Edits to a nanobody against a DUF4160 domain-containing protein

The target was a DUF4160 domain-containing protein from the FCB group: MPTLLILFGLRFYFYSNDHEPFHIHVESSDGIAKYGIENGEVLLIKNEGLKIKDLKLAESIIEENKEIFEKEWNRFFGKDA

The starting nanobody, numbered sequentially rather than by an antibody scheme, was: EVQLVESGGGVVQPGGSLRLSCAASGFTFSKGNAYWYRQAAGIERELIASIFRNGSTDYVDSVKGRFTISRDNSENTMYLQMNSLRAEDTGLYYCTAERDIDTATSLSELFYWGQGTLVTVSS

Folding the sequences together gives this model.
Amino acid sequence: MPTLLILFGLRFYFYSNDHEPFHIHVESSDGIAKYGIENGEVLLIKNEGLKIKDLKLAESIIEENKEIFEKEWNRFFGKDA
Amino acid sequence: EVQLVESGGGVVQPGGSLRLSCAASGFTFSKGNAYWYRQAAGIERELIASIFRNGSTDYVDSVKGRFTISRDNSENTMYLQMNSLRAEDTGLYYCTAERDIDTATSLSELFYWGQGTLVTVSS
Repeated sequence: MPTLLILFGLRFYFYSNDHEPFHIHVESSDGIAKYGIENGEVLLIKNEGLKIKDLKLAESIIEENKEIFEKEWNRFFGKDA
Repeated sequence: EVQLVESGGGVVQPGGSLRLSCAASGFTFSKGNAYWYRQAAGIERELIASIFRNGSTDYVDSVKGRFTISRDNSENTMYLQMNSLRAEDTGLYYCTAERDIDTATSLSELFYWGQGTLVTVSS
């Protein structure tokens, strides 16, 4: 599982076998949420246990880092064929 | 097609109350988590309340104890009861809901915003 960032008790990552569409997992001690980016907007896709405080924090962090996260995703899952 | 229609906004004095409604078509509130967001002018939207699939709720600290999220699964409608309103509660209020991501072919199928309903708290 490539880890993109660990900040404020939140771990931002994707699975090594993830696939399109682009999405980021966010993990805390309370659970896991998934975020995507659509038309430049950070979107909460699904939440399994994170509190609103952490959902808001995760959204802000992804907003500030979305270009870097997309670049790392594309670098890891880029295709030669 | 998914449609969300927010209603119940208006002008109210500080200390007043409003009840917002969100009627949905094209999806079912009981099948996923649902949320209220608000956006004041010139500020990013803020997640303020959630109701989970199992019926449990969560709130941002600034509205806790004053706002109550609920839903009526028989009417496929979600509500936000807003009490003890303050000037800082002024903004455009949106509802949204999760959809099943396992069958979606794009992210646009998973997420939809209504046009919002305006709440103005003026002294």

All structures here were computed, and every statement about binding came from a prediction of interface quality, not a measurement.

Round 1. E98->Q + S108->E weakened predicted binding relative to the parent, the best design so far, which here was the starting nanobody. In the binder's CDR3 loop, E98 had rested against target K46 and hydrogen-bonded to the backbone of target N47, while S108 had only grazed target E38. The variant could not be placed reliably, and neither edit could be blamed alone.

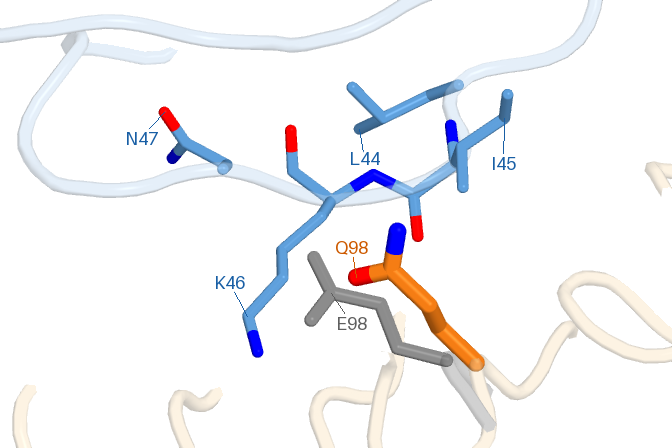
E98->Q laid onto the parent's pose, with the old side chain gray, the new one orange, and target L44, I45, K46 and N47 blue. Here and below, any dashes link polar atoms that lie close in one sampled model; only those that persist from model to model count as bonds in the text.

Round 2. With Y35->R + F52->Y, the modelled interface deteriorated. Binder Y35 in CDR1 had lain against target L44, and binder F52 in CDR2 had brushed target N47 and L50. Putting a charge beside a leucine may have spoiled a nonpolar contact, but the new pose was too uncertain to tell.

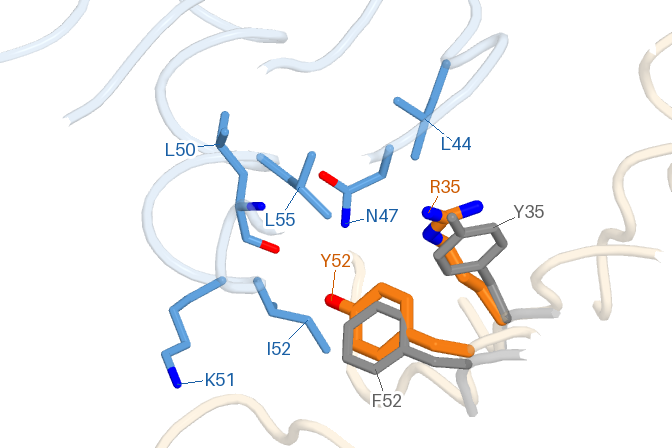
Y35->R + F52->Y laid onto the parent's pose, near target L44, N47 and L50.

Round 3. Predicted affinity fell with D58->W + L107->Y. Binder D58 in CDR2 had hydrogen-bonded to the backbone of target I52, and binder L107 in CDR3 had covered target P21, G36, I37, E38 and I45. No dependable pose emerged. Tryptophan cannot accept a hydrogen bond as aspartate does, though either new ring might also have been too bulky.

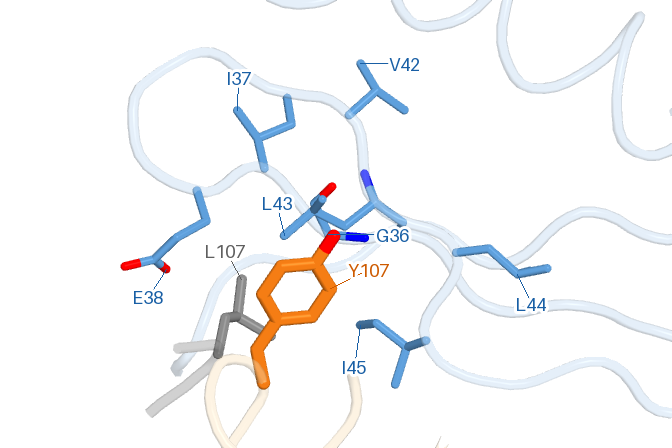
L107->Y laid onto the parent's pose, near target G36, I37, E38 and I45.

Round 4. L107->I + F111->M improved the modelled interface and gave a new parent. Binder I107 kept most of leucine's contacts, traded target I37 for L43, and made a hydrogen bond from its backbone to target E38. Further along CDR3, F111 had touched target L43, whereas M111 reached target L44 and I45. The reshaped nonpolar pair may have fitted this strand better, although binder I101 lost its packing against target I45.

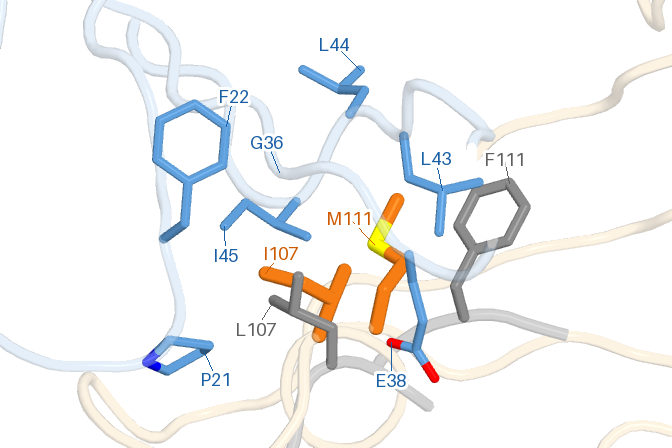
L107->I + F111->M beside target E38, L43, L44 and I45.

Round 5. Predicted binding was stronger after T105->G + L110->Y, and both CDR3 edits were kept. Binder T105 had scarcely reached target P21, and glycine made no lasting contact. Binder L110 had met only target I45, but tyrosine spread across target G36, E38, L43 and I45, plausibly because a flat ring suits the open surface over a glycine. Binder E109 also gained a hydrogen bond to target H23, while binder I107 left target P21 and G36. The two edits' contributions were not separated.

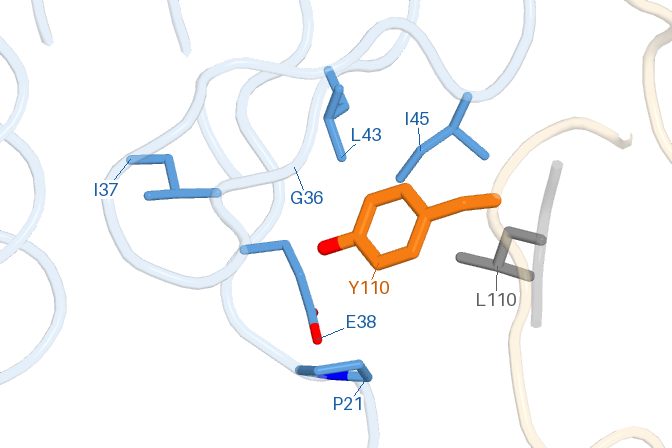
L110->Y beside target G36, E38, L43 and I45.

Round 6. E98->Q + S108->I made predicted binding far weaker. In this parent, binder E98 had a salt bridge to target K46 as well as its hydrogen bond to the target N47 backbone, while binder S108 had no regular partner. The variant's position was uncertain, but loss of the negative charge was a plausible cause.

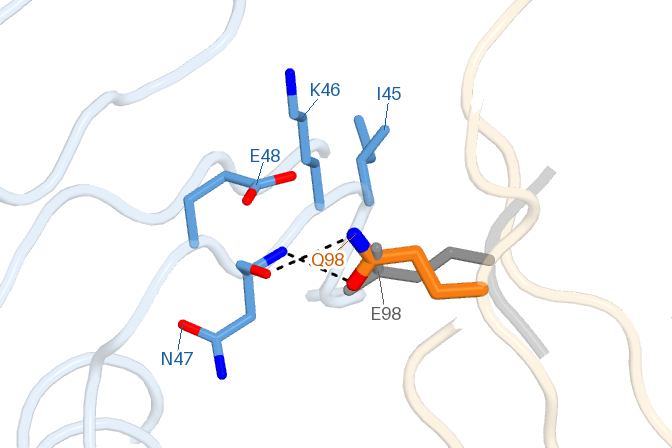
E98->Q beside target K46, N47 and E48.

Round 7. The modelled interface deteriorated sharply with S50->I + E98->Y. Binder S50 in CDR2 had sat against target I52, and binder E98 had held target K46 and N47. Both replacements added bulk and one removed a charge; without a trustworthy pose, these effects could not be told apart.

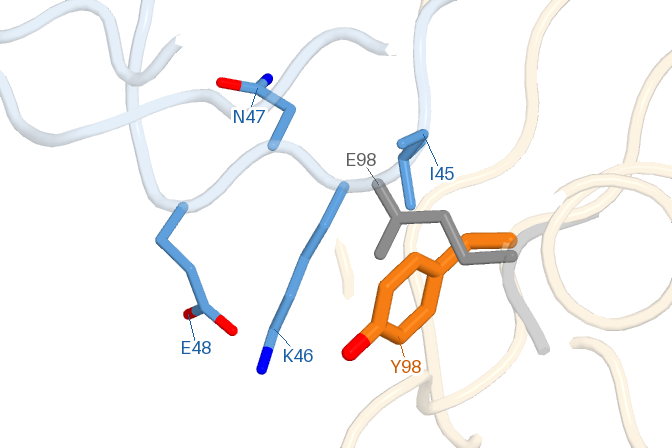
E98->Y beside target I45, K46, N47 and E48.

Round 8. G32->V raised predicted affinity and was carried forward. Neither residue at this CDR1 position touched the target consistently, so direct contacts did not explain the gain; valine may have restricted the loop's shape. Elsewhere, binder R53 gained a salt bridge to target E48 and binder M111 settled against target I45. Yet binder E98 lost its salt bridge to target K46 and approached the like-charged target E48, and binder E109 lost its hydrogen bond to target H23.

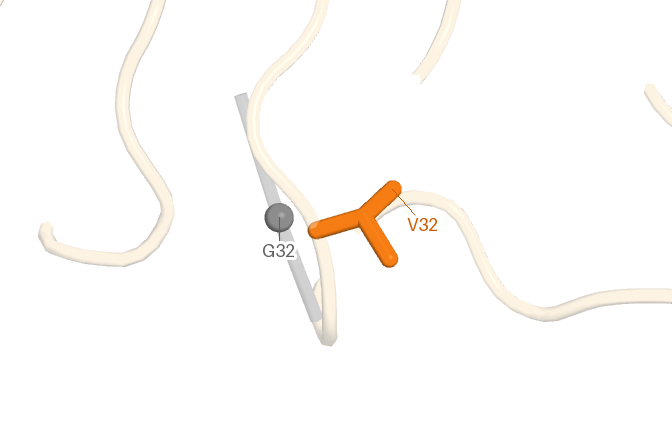
G32->V, with no target residue close enough to be drawn.

Round 9. After R53->K + S106->G, predicted binding was essentially unchanged, and the parent stayed. The CDR2 lysine lost arginine's salt bridge to target E48, and the CDR3 glycine lost serine's faint contacts with target P21 and E38. Binder Y110 also slipped off target I45. New salt bridges from binder D100 and E109 to target K46 may have offset these losses.

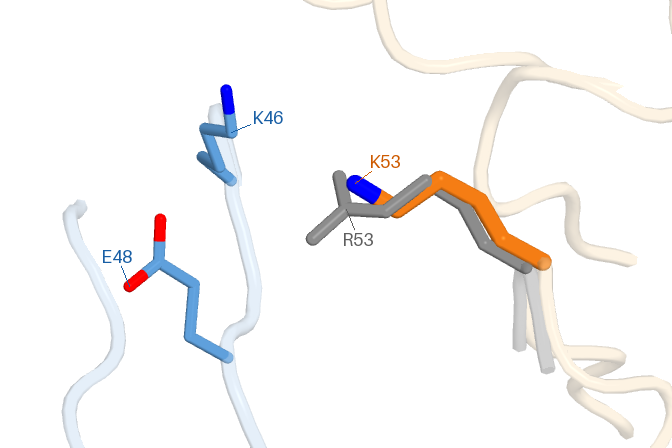
R53->K beside target K46 and E48.

Round 10. Predicted affinity rose with I101->V + I107->L, and this variant became the parent, restoring the original leucine. In the outgoing parent's model, binder I101 had grazed target K46, while binder I107 had covered target P21, G36, E38, L43 and I45. Neither replacement kept a steady contact. However, binder E98 regained its salt bridge to target K46, and binder E109 packed against and hydrogen-bonded to target H23, suggesting an indirect benefit through the arrangement of CDR3.

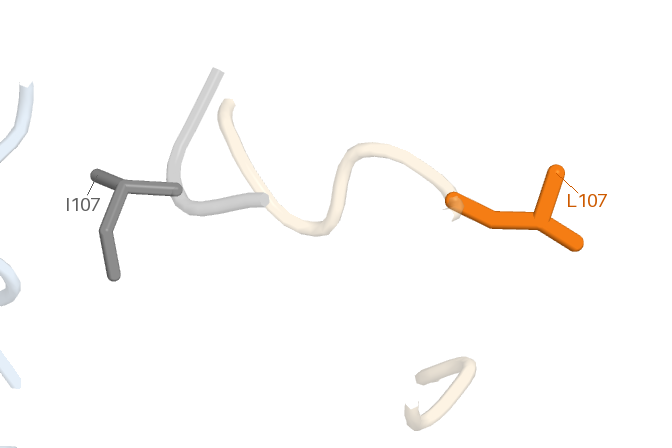
I107->L with the old binder laid onto the new pose and no target residue near enough to draw.

Round 11. D58->E + Y110->W gave weaker predicted binding. Binder E58 retained aspartate's contacts with target K51 and I52, and binder W110 covered the same patch as tyrosine while adding a hydrogen bond to target E38. These contacts did not explain the decline. Possible costs lay elsewhere: binder E109 neared the like-charged target E20, and binder S50 and F52 lost their packing against target I52 and G49, respectively.

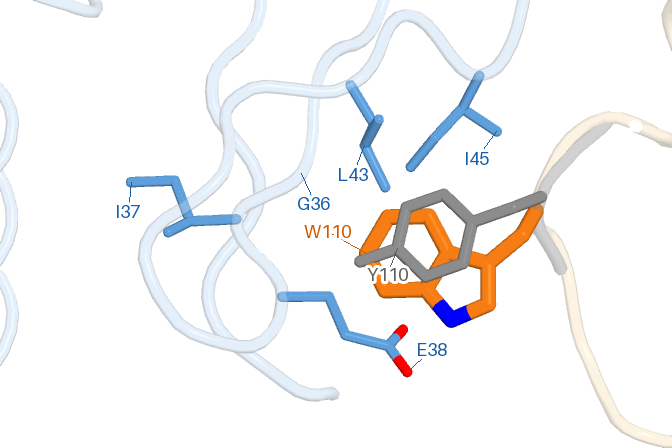
Y110->W beside target G36, E38, L43 and I45.

Round 12. With E98->H + M111->W, predicted affinity fell steeply. Binder H98 still touched target K46 but lacked the salt bridge, and hydrogen-bonded to the target backbone at I45 instead of N47. Binder W111 turned methionine's light touch on target L44 and I45 into packing and hydrogen bonding. The pose shifted, however, separating binder R45, L47 and S50 from target E41, L55 and I52, respectively. The local gains apparently could not repay those losses.

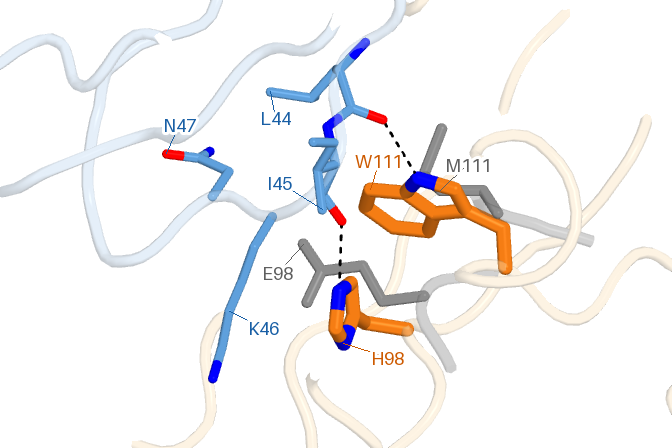
E98->H + M111->W beside target L44, I45, K46 and N47.

Round 13. D58->W + Y59->F caused a large deterioration of the modelled interface. Binder D58 had lain against target K51 and I52 and bonded to the latter's backbone, whereas binder Y59 had only skimmed target I52. The variant could not be positioned with confidence. As in round 3, losing the small hydrogen-bond acceptor was a reasonable suspect, though it was never tested alone.

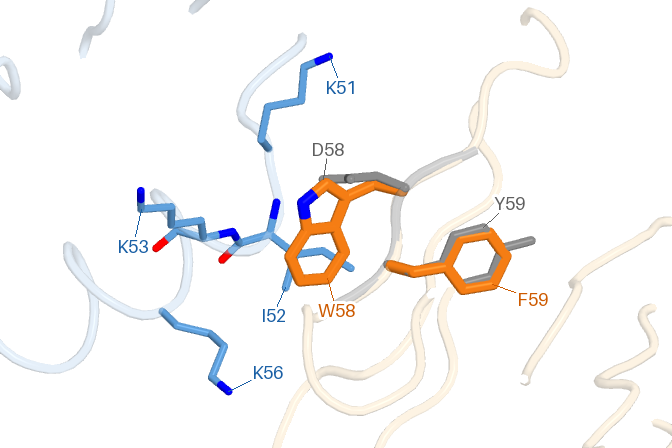
D58->W + Y59->F laid onto the parent's pose, near target K51, I52, K53 and K56.

Round 14. Predicted binding was far weaker with E98->Q alone. Glutamine kept glutamate's packing against target K46 and its hydrogen bond to the target N47 backbone, and added one to target E48. The salt bridge was gone, though, and the pose shifted, costing binder R45, L47 and S50 the same contacts as in round 12. Since the two side chains are nearly the same size, the result pointed to charge.

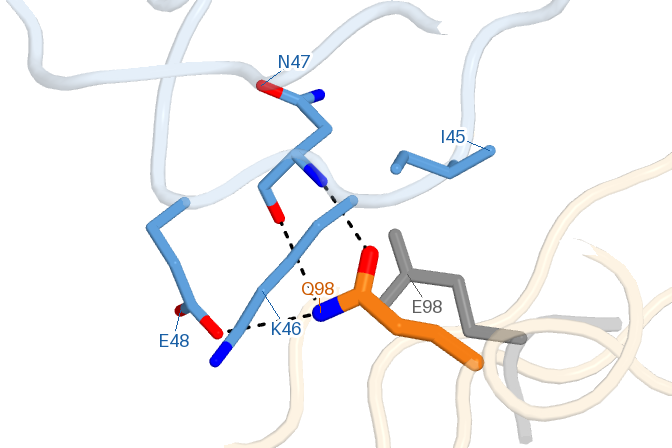
E98->Q among target I45, K46, N47 and E48.

Round 15. E98->Y alone produced a large fall in predicted affinity. Glutamate's links to target K46 and N47 gave way to a model with no reliable placement. A neutral ring probably could not stand in for a carboxylate beside lysine, which may also have explained round 7.

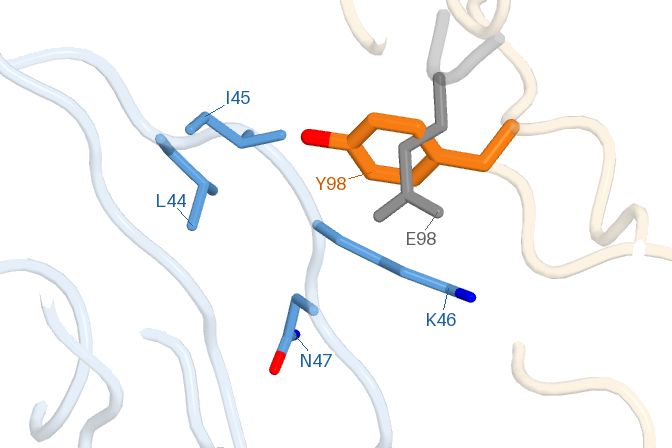
E98->Y beside target L44, I45, K46 and N47.

Round 16. After E98->S + Y110->K, the modelled interface deteriorated greatly. The edits removed both the charge paired with target K46 and the ring lying over target G36, E38, L43 and I45. Either loss could have mattered, and the uncertain pose left the new contacts unknown.

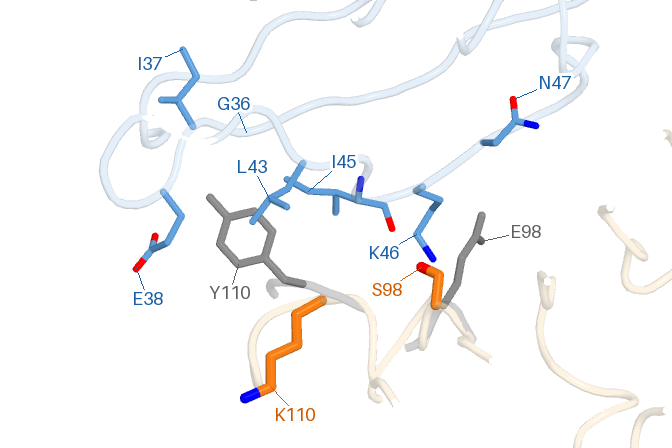
E98->S + Y110->K laid onto the parent's pose, near target G36, E38, I45, K46 and N47.

Round 17. Y35->R + E109->M left predicted binding much weaker. Binder Y35 had leaned on target L44, while binder E109 had hydrogen-bonded to target H23 and touched target H23 and I45. No credible pose was found. Methionine is a poor hydrogen-bond partner, and arginine may again have suited the nonpolar site badly.

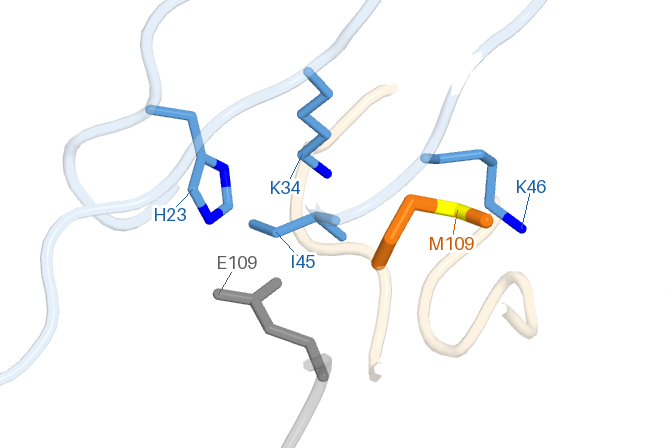
E109->M laid onto the parent's pose, near target H23, K34, I45 and K46.

Round 18. Predicted affinity fell with Y59->L + Y110->H. Binder L59, like tyrosine, only brushed target I52. Binder H110 kept tyrosine's partners and added a hydrogen bond to target E38, but binder F52 lost its packing against target G49, as did binder E109 against target H23 and I45. As with tryptophan, a different ring may have unsettled other contacts, although the edit was not isolated.

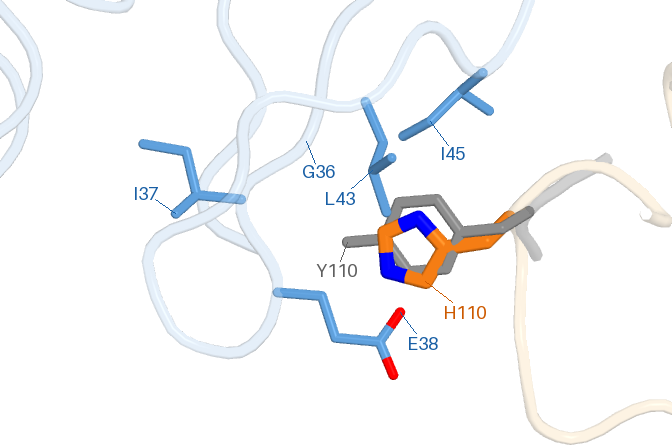
Y110->H beside target G36, E38, L43 and I45.

The best design came from round 10. It carried G32->V + I101->V + T105->G + L110->Y + F111->M, with a confidently modelled interface and far stronger predicted binding than the start.

Its sequence was: EVQLVESGGGVVQPGGSLRLSCAASGFTFSKVNAYWYRQAAGIERELIASIFRNGSTDYVDSVKGRFTISRDNSENTMYLQMNSLRAEDTGLYYCTAERDVDTAGSLSEYMYWGQGTLVTVSS

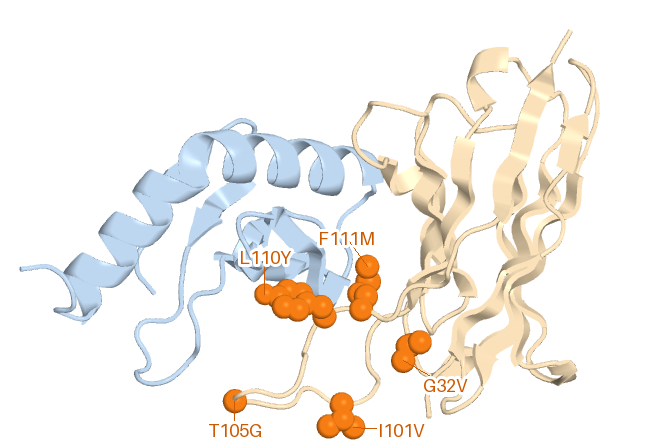
The final complex, with the target pale blue, the binder pale orange and side chains differing from the start as orange spheres.

The predictions most clearly favored glutamate at binder position 98, facing target K46 and the N47 backbone. Every variant that replaced it fared worse, although round 8 showed that a design could improve without the salt bridge itself. They also favored tyrosine at binder position 110 over target G36, E38, L43 and I45, an aspartate at binder position 58 against target I52, an aromatic at binder position 35 on target L44, and a hydrogen-bonding glutamate at binder position 109 beside target H23. Those preferences rested on paired edits and were less certain.

Around these positions, the favored model set nonpolar binder L47 against target I52 and L55, and paired the framework charges R45 and E46 with target E41 and K56. Edits without direct contact, such as G32->V, could also help. The predictions argued against neutralizing binder position 98 and, more tentatively, against arginine at 35, tryptophan at 58, or gaining a hydrogen bond at the expense of contacts elsewhere.